Client: What surface of the target does this antibody Fv cover?

Consultant: A patch of helices and adjoining loop on a site-specific integrase from Eubacteriales.

Client: Here is the target: MQLLNEYIEYIKSIRKLTENTVSSYFIDIKKYLTYIENKSINLFESTENDIISYIIELEKNNVSTATISRSISSIKSFYEYLFLNRYIESNISKNIKKPKIEKKRNRYFKFKRNRGFTRFS

And the starting Fv: VH: EVQLVQSGAEVKKPGESLKISCKGSGYAFTDYVIGWVRQMPGKGLEWMGDINPKRLKIYYSEKFKVQVTISADKSISTAYLQWSSLKASDTAMYYCARIKNDESNAMDYWGQGTLVTVSS VL: DIVMTQTPLSLSVTPGQPASISCRSSQSLLSSEGNNRLHWYLQKPGQSPQLLIYEASNRFEGVPDRFSGSGSGTDFTLKISRVEAEDVGVYYCMQTVQIPFTFGQGTKVEIK

Predicted structure:
């Protein structure tokens, strides 16, 4: 929690991100750190695969593509902070790709654009 | 004004120990990483390692990991580079540099250098 | 380790003429946030290195505007629009995208 507070101060004061972005990143990183703790993973020895496993878990729990994309952004920002402060020797999240963000009504729900359905699920 | 002042030139014999210093002033010392750079005579620049003096986190280039010790004393705003047993091949100019904490990791201010000469 | 390759290694320039130095990296120097972790230094004869350009294209404070940097990813260029006598020295590129940080071999610039 102390490290998370240091990171939040960094993105406020040095990066000068908006209050809404700072609040969103706090939530995202807190959830990620909880996941890391529950897996008994040392954050400073974490790997790209540990991050990918977290993203897969978000997908399995039906987290939206937009929220997953934001979580990846915040995780990359957090690992850059760890690198800049010498907790780690490189940003291990650098090559993680965001999922393609699709419009919400394009997923299961083509109902209003293609008049081929009267109702759907 | 940001300054990094290094200890003076050293003439040593093989097998002797040595600790050289880099004192920072004109800024909040613990808010910046301090790096060490070697320049052998007539050669280019080599990053040796650096230290975050707030957290005492140290990273070494693999080449230098067993050759030197990097340390800091934040109460006197000073970083150190240290050998337990010098070799003739340690003859070089050694620079300290402050690393920007603004996302770039650039070395923005450099010490004047410490010439270390090791000869039998 | 990221290998940094400078060309040319030596350059003789008539005063007032332009000079151009290339730096190529073995891996992308882009951070996760899209910034190039590539910096240029000048070491004048008998002096410490000094920062000229950080993050590929930003002039450090006090650096004359005849110095400019460009490029992205793996290919970078330092340009001096009109070389002056005080620009003599060895120019280095440096990556800071990952530890160990690595320098190019240096480019020695001399006046004809």
């Amino acid at each position: 929690m102390q490290l998370l507070n240091e990171y939040i101060e960094y993105i406020k004061s040095i990066r000068k991100l908006t209050e809404n972005t700072v609040s969103s990143y706090f939530i995202d990183i807190k959830k990620y750190l909880t996941y890391i703790e529950n897996k008994s993973i040392n954050l400073f020895e974490s790997t790209e695969n540990d991050i990918i496993s977290y993203i897969i878990e978000l997908e399995k729990n039906n987290v939206s593509t937009a929220t997953i994309s934001r979580s990846i952004s915040s995780i990359k920002s957090f690992y850059e902070y760890l690198f800049l402060n010498r907790y780690i020797e490189s940003n291990i999240s650098k090559n993680i790709k965001k999922p393609k963000i699709e419009k919400k009504r394009n997923r299961y729900f083509k109902f209003k654009r293609n008049r081929g359905f009267t109702r759907f699920s | 004004e940001v300054q990094l002042v290094q200890s003076g030139a050293e003439v040593k014999k093989p097998g002797e120990s040595l600790k050289i210093s880099c004192k920072g002033s004109g800024y909040a010392f613990t808010d910046y990483v301090i790096g060490w750079v070697r320049q052998m005579p007539g050669k280019g620049l080599e990053w040796m390692g650096d230290i975050n003096p707030k957290r005492l986190k140290i990273y070494y280039s693999e080449k230098f990991k067993v050759q030197v010790t990097i340390s800091a004393d934040k109460s006197i705003s000073t970083a150190y580079l240290q050998w337990s047993s010098l070799k003739a091949s340690d003859t070089a100019m050694y620079y300290c540099a402050r690393i920007k904490n603004d996302e770039s990791n650039a070395m923005d201010y450099w010490g004047q250098g410490t010439l270390v000469t090791v000869s039998s | 380790d990221i290998v940094m390759t400078q060309t040319p290694l030596s350059l003789s320039v008539t005063p007032g003429q332009p000079a151009s130095i290339s730096c190529r990296s073995s891996q992308s120097l882009l951070s996760s946030e899209g910034n190039n972790r590539l910096h240029w230094y000048l070491q004048k004869p008998g002096q410490s290195p000094q920062l000229l350009i950080y993050e590929a294209s930003n002039r450090f404070e006090g650096v004359p505007d005849r110095f400019s940097g460009s490029g992205s990813g793996t290919d970078f260029t330092l340009k001096i629009s009109r070389v002056e006598a005080e620009d003599v020295g060895v120019y280095y590129c440096m990556q800071t995208v990952q530890i160990p940080f690595t320098f190019g071999q240096g480019t020695k610039v001399e006046i004809k």

How do they meet?

Consultant: The structures, and every verdict on whether binding rises, falls or holds, are computed rather than measured. Numbering runs sequentially along each chain, following no antibody scheme.

The heavy chain surrounds target R86, offering a salt bridge from D50 in CDR-H2 and a hydrogen bond from N105 in CDR-H3. In CDR-L1, light-chain E33 and R37 form salt bridges with target R15 and E80, respectively. Each variant is compared with the parent sequence, meaning the best design so far.

Client: What happens with heavy-chain D50→Y and R55→Y?

Consultant: The pair is predicted to be very harmful. In CDR-H2, D50 pairs with target R86 and R55 with target E6. Uncharged tyrosines cannot form either salt bridge, a plausible cause, though the variant has no reliable binding pose to inspect.

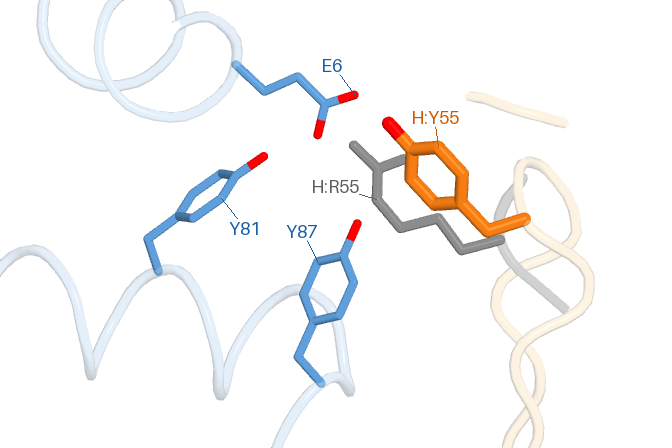
Heavy-chain R55→Y, overlaid on the parent's pose, with the old side chain gray, the new one orange, and target E6, Y81 and Y87 blue. Dashes in these pictures mark polar contacts in a single prediction; the text goes by what most predictions agree on, which may be fewer bonds.

Client: And heavy-chain D102→F with light-chain S31→H, E33→W and F101→M?

Consultant: These are predicted to diminish binding sharply. Light-chain E33 gives up the charge that pairs with target R15, and F101 the ring that rests against target F83 and R86. The other two positions only graze the target in the parent. The new placement is too uncertain to assign blame.

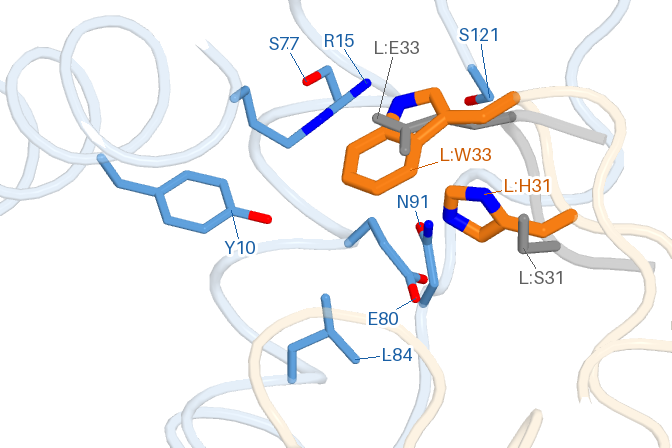
Light-chain E33→W and S31→H near target R15, E80 and L84.

Client: What about heavy-chain I99→V with light-chain E33→S and R37→Y?

Consultant: That is computed to be unfavorable. Light-chain S33 and Y37 both hydrogen-bond to target E80, and the tyrosine lies against target F83 and L84. This may not repay the loss of both their salt bridges, plus heavy-chain E103's bridge to target R15. Heavy-chain position 99 only brushes target R86 either way.

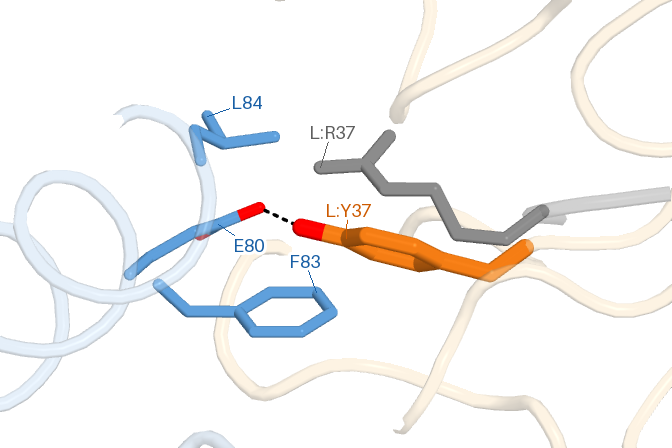
Light-chain R37→Y beside target E80, F83 and L84.

Client: How do heavy-chain K100→N and light-chain R37→W fare?

Consultant: They are predicted to boost binding, and this becomes the parent sequence. Light-chain W37 trades the salt bridge for packing against target E80, F83 and L84, a largely hydrophobic helical patch that plausibly suits a broad ring. Heavy-chain position 100 has no lasting contact before or after, but the pose shifts, and neighboring N101 and D102 gain hydrogen bonds to target L84 and Y10. Either substitution could be responsible.

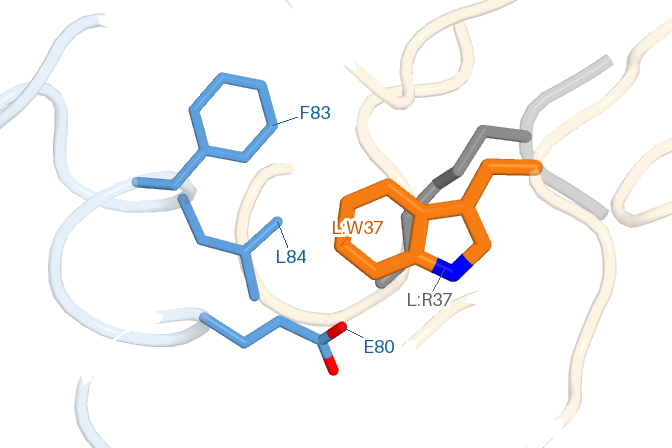
Light-chain R37→W beside target E80, F83 and L84.

Client: What of heavy-chain V33→A and N52→F with light-chain S32→D and F101→Q?

Consultant: The set is predicted to be harmful. Light-chain D32 gains a salt bridge to target K76 but loses serine's hydrogen bonds to target E80. Heavy-chain F52 leans on target R86 while the smaller A33 nearly lets go, and light-chain position 101 stays marginal. The pose shifts, and the recently gained CDR-H3 hydrogen bonds disappear, which may outweigh the additions.

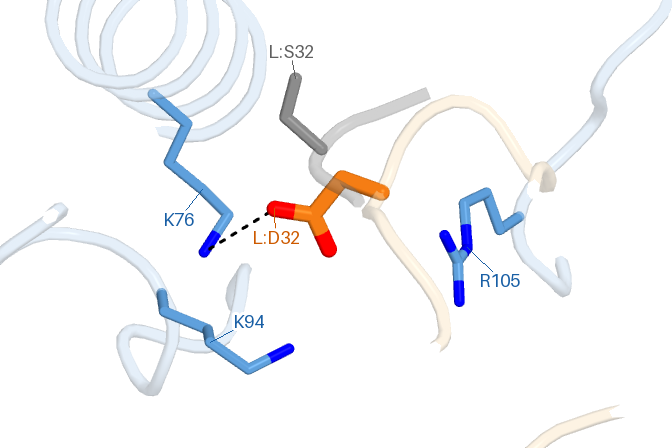
Light-chain S32→D near target K76, K94 and R105, with the old binder overlaid on the new pose.

Client: And heavy-chain V33→Y with light-chain S32→H?

Consultant: Binding is predicted to diminish. Heavy-chain Y33 keeps contact with target R86 and adds a hydrogen bond to the target's N85 backbone. Light-chain H32 reaches target S73 and S77 but loses the side-chain bond to E80. The larger residues may force the accompanying shift in pose, in which contacts with target E6, Y10 and K94 are lost.

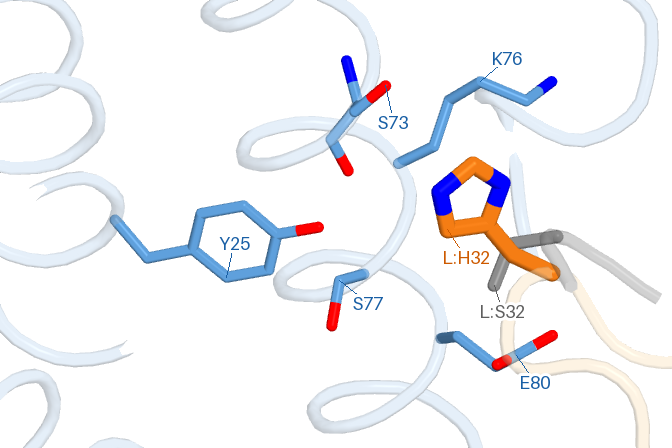
Light-chain S32→H among target S73, K76, S77 and E80.

Client: Suppose heavy-chain D102→V and E103→L accompany light-chain S28→W and I99→K?

Consultant: That combination is computed to be unfavorable. Heavy-chain V102 still touches target I14 but loses the bond to Y10, while heavy-chain L103 loses an already faint contact. Light-chain W28 drops a backbone bond to target K94. Light-chain K99 keeps target F83, leaves E89 and brings a positive charge near R86, which probably repels it.

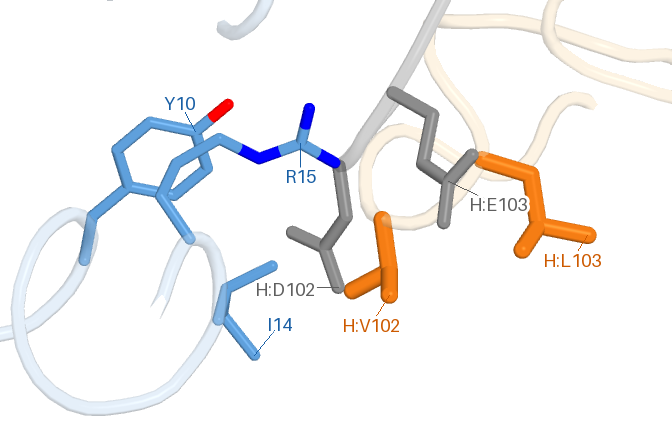
Heavy-chain D102→V and E103→L near target Y10, I14 and R15.

Client: What comes of heavy-chain D31→N and P53→I with light-chain E33→S?

Consultant: They are predicted to be helpful and join the parent sequence. Light-chain S33 gives up the salt bridge to target R15 and only skims the surface, and neither heavy-chain position holds a contact before or after. Elsewhere, heavy-chain R55 moves its bonds from target E6 and Y87 to the backbone of N85 and R86, and light-chain S32 gains one to the target's K76 backbone. The benefit may be indirect, since the substituted residues' contacts don't explain it.

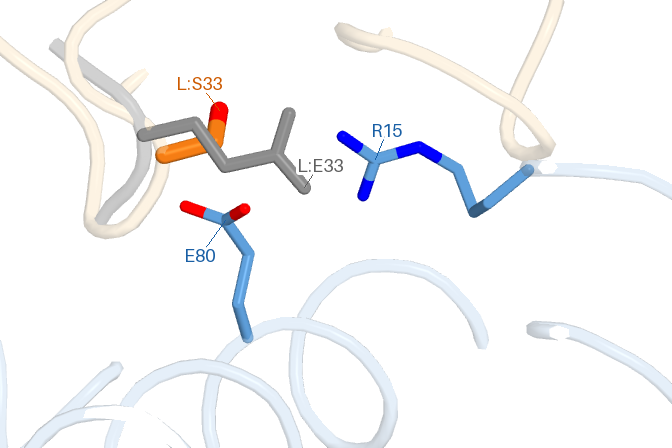
Light-chain E33→S with target R15 and E80.

Client: How about heavy-chain D50→E and light-chain F101→Y?

Consultant: This pair is predicted to be harmful. Heavy-chain E50 keeps the salt bridge to target R86, and light-chain Y101 turns a faint contact with that arginine into a hydrogen bond. However, light-chain S32 loses some contact with target K76 and E80. Longer side chains around the arginine may disturb the wider fit.

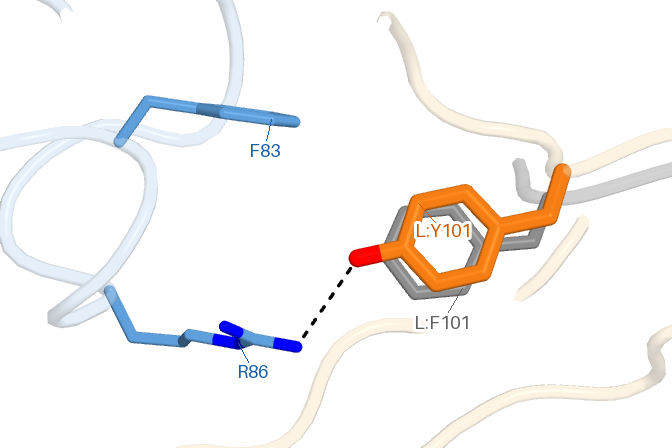
Light-chain F101→Y beside target F83 and R86.

Client: And heavy-chain S104→G with light-chain Q27→Y and S32→D?

Consultant: These are computed to be strongly unfavorable, with no dependable pose. In the parent, the first two positions scarcely reach the target, whereas light-chain S32 hydrogen-bonds to target K76, E80 and N91. Aspartate beside the acidic E80 could disrupt that network, though glycine might also loosen CDR-H3.

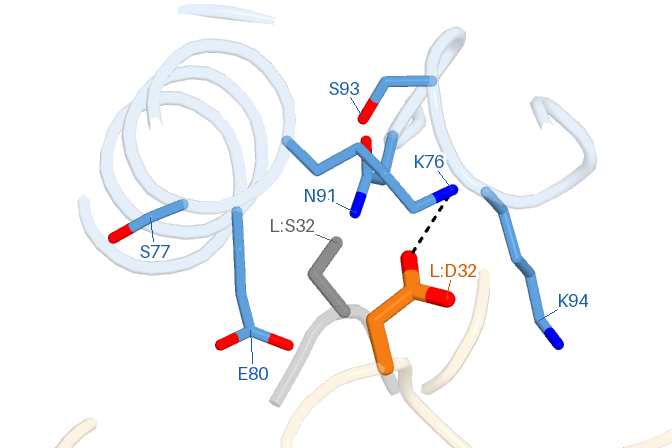
Light-chain S32→D near target K76, E80 and N91.

Client: What about heavy-chain I99→V and A106→R with light-chain L29→V and N35→K?

Consultant: Together they are predicted to boost binding, so all enter the parent sequence. Heavy-chain V99 grazes target R86 as isoleucine does, while heavy-chain 106 and light-chain 29 still lack steady contacts. Light-chain K35 newly approaches target R15, normally an unwelcome meeting of like charges. Light-chain S33 does gain hydrogen bonds to target E80, so CDR-L1 may settle differently, but the direct contacts offer no explanation.

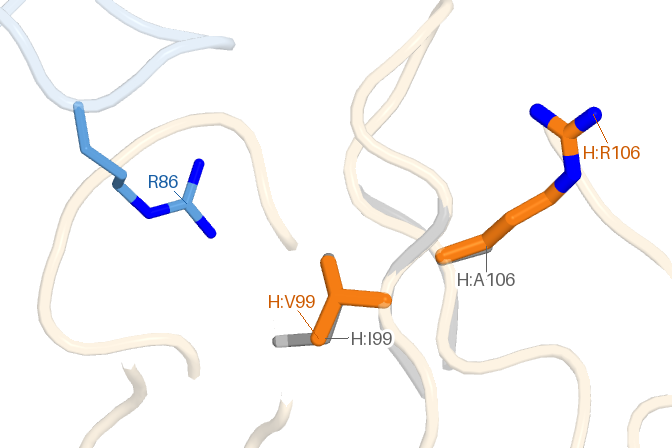
Heavy-chain I99→V and A106→R with target R86.

Client: How does heavy-chain D102→T do with light-chain S31→I and S32→V?

Consultant: The variant is predicted to diminish binding. Light-chain V32 still touches target K76, but its bonds to E80 and N91 vanish, as do light-chain S33's bonds to target E80. That suggests this polar spot suits a hydroxyl. Light-chain position 31 remains peripheral, and heavy-chain T102 keeps the bond to target Y10 but slips off I14.

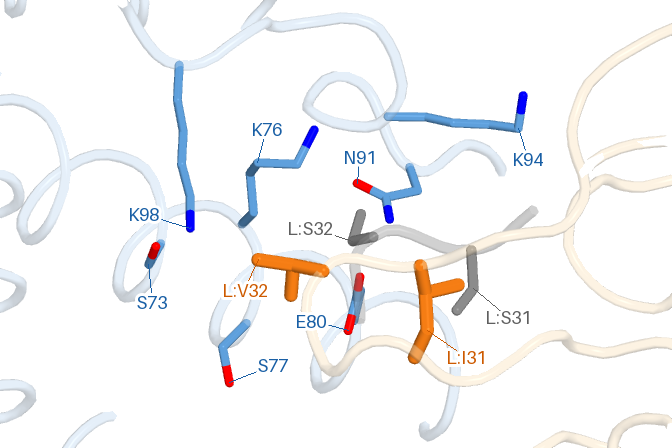
Light-chain S32→V and S31→I near target K76, E80 and N91.

Client: And heavy-chain D50→N with light-chain V97→W?

Consultant: They are predicted to be severely harmful, and the complex cannot be modelled with confidence. Asparagine resembles heavy-chain D50 in shape but lacks its charge for target R86. Tryptophan may be too bulky where light-chain V97 meets target K94. The effects can't be separated.

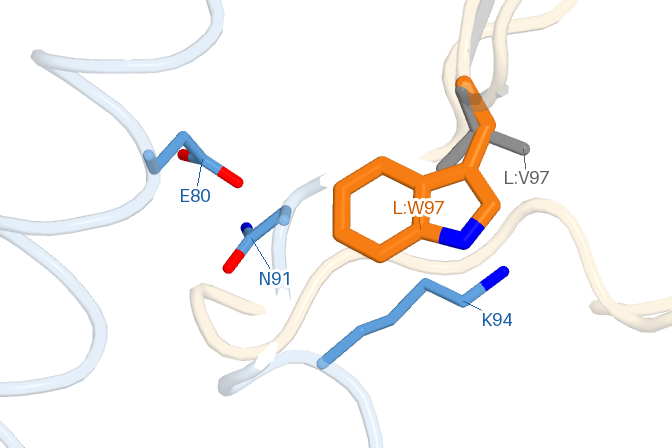
Light-chain V97→W, overlaid on the parent's pose, near target E80, N91 and K94.

Client: What of heavy-chain K57→R and V99→I with light-chain L30→I and S32→R?

Consultant: The result is computed to be unfavorable. Light-chain R32 gains a salt bridge to target E80, but loses the bond to N91 and approaches the target's positive R15. Heavy-chain R57 extends its packing from target R86 to Y87, while heavy-chain N52 and Y59 lose bonds to the target backbone. Those costs may dominate, as the two isoleucines leave faint contacts unchanged.

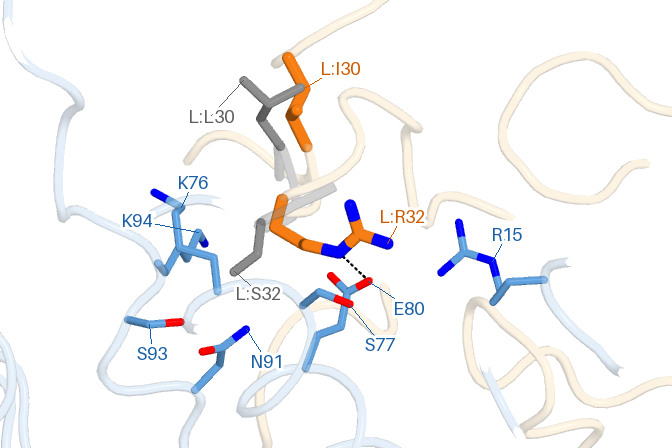
Light-chain S32→R and L30→I near target R15, E80, N91 and K94.

Client: What happens with heavy-chain N105→W and light-chain Q98→Y?

Consultant: Binding is predicted to diminish greatly. Heavy-chain N105 hydrogen-bonds to target R86 in the parent, and light-chain Q98 just reaches target F83. Large rings may crowd this region, though no trustworthy pose emerges to show it.

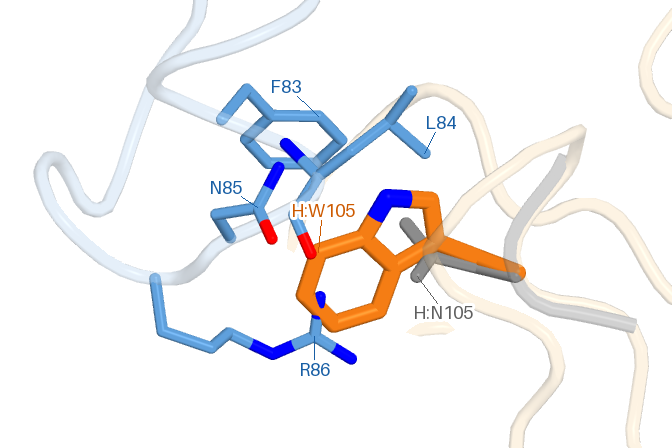
Heavy-chain N105→W, overlaid on the parent's pose, beside target F83, L84, N85 and R86.

Client: And heavy-chain N101→R with N105→D?

Consultant: That pairing is predicted to be harmful. Heavy-chain D105 turns the hydrogen bond with target R86 into a salt bridge and contacts L84. Heavy-chain R101 keeps a bond to target N85 but loses the one to the L84 backbone. That loss, or the cost of burying new charge, may be responsible, but the contacts don't settle it.

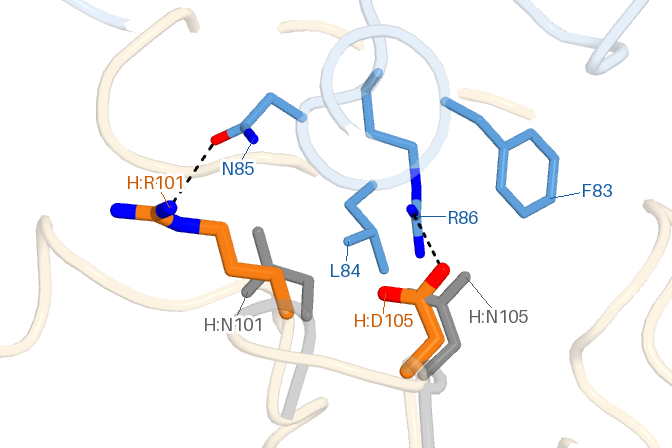
Heavy-chain N101→R and N105→D beside target F83, L84, N85 and R86.

Client: Which design comes out best?

Consultant: The one carrying heavy-chain D31→N, P53→I, I99→V, K100→N and A106→R, with light-chain L29→V, E33→S, N35→K and R37→W. It is predicted to bind far better than the start, through a confidently modelled interface.

Its sequence is: VH: EVQLVQSGAEVKKPGESLKISCKGSGYAFTNYVIGWVRQMPGKGLEWMGDINIKRLKIYYSEKFKVQVTISADKSISTAYLQWSSLKASDTAMYYCARVNNDESNRMDYWGQGTLVTVSS VL: DIVMTQTPLSLSVTPGQPASISCRSSQSVLSSSGKNWLHWYLQKPGQSPQLLIYEASNRFEGVPDRFSGSGSGTDFTLKISRVEAEDVGVYYCMQTVQIPFTFGQGTKVEIK

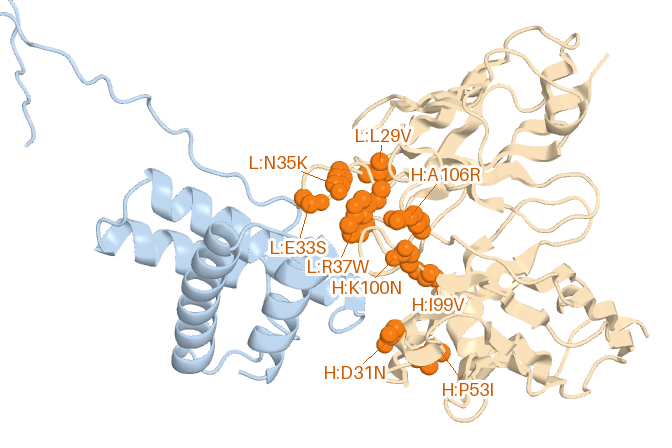
The whole final complex, target pale blue and binder pale orange, with side chains that differ from the start as orange spheres.

Client: So what does this target want from a binder?

Consultant: The predictions favor a snug pocket for target R86, with acidic heavy-chain D50, neutral polar N105, and packing from V33, K57 and Y59. Heavy-chain N52, R55, Y59 and N101 supply hydrogen bonds to the nearby target backbone. Target F83 and L84 suit the broad ring of light-chain W37, with hydrophobic light-chain I99 also covering F83. Around target E80, they favor small hydroxyl side chains at light-chain 32 and 33.

They disfavor removing the charge at heavy-chain 50, enlarging residues around target R86, and replacing light-chain S32. An added salt bridge is no guarantee, since several unfavorable variants gain one. Because the substitutions all come in groups, each preference remains an inference.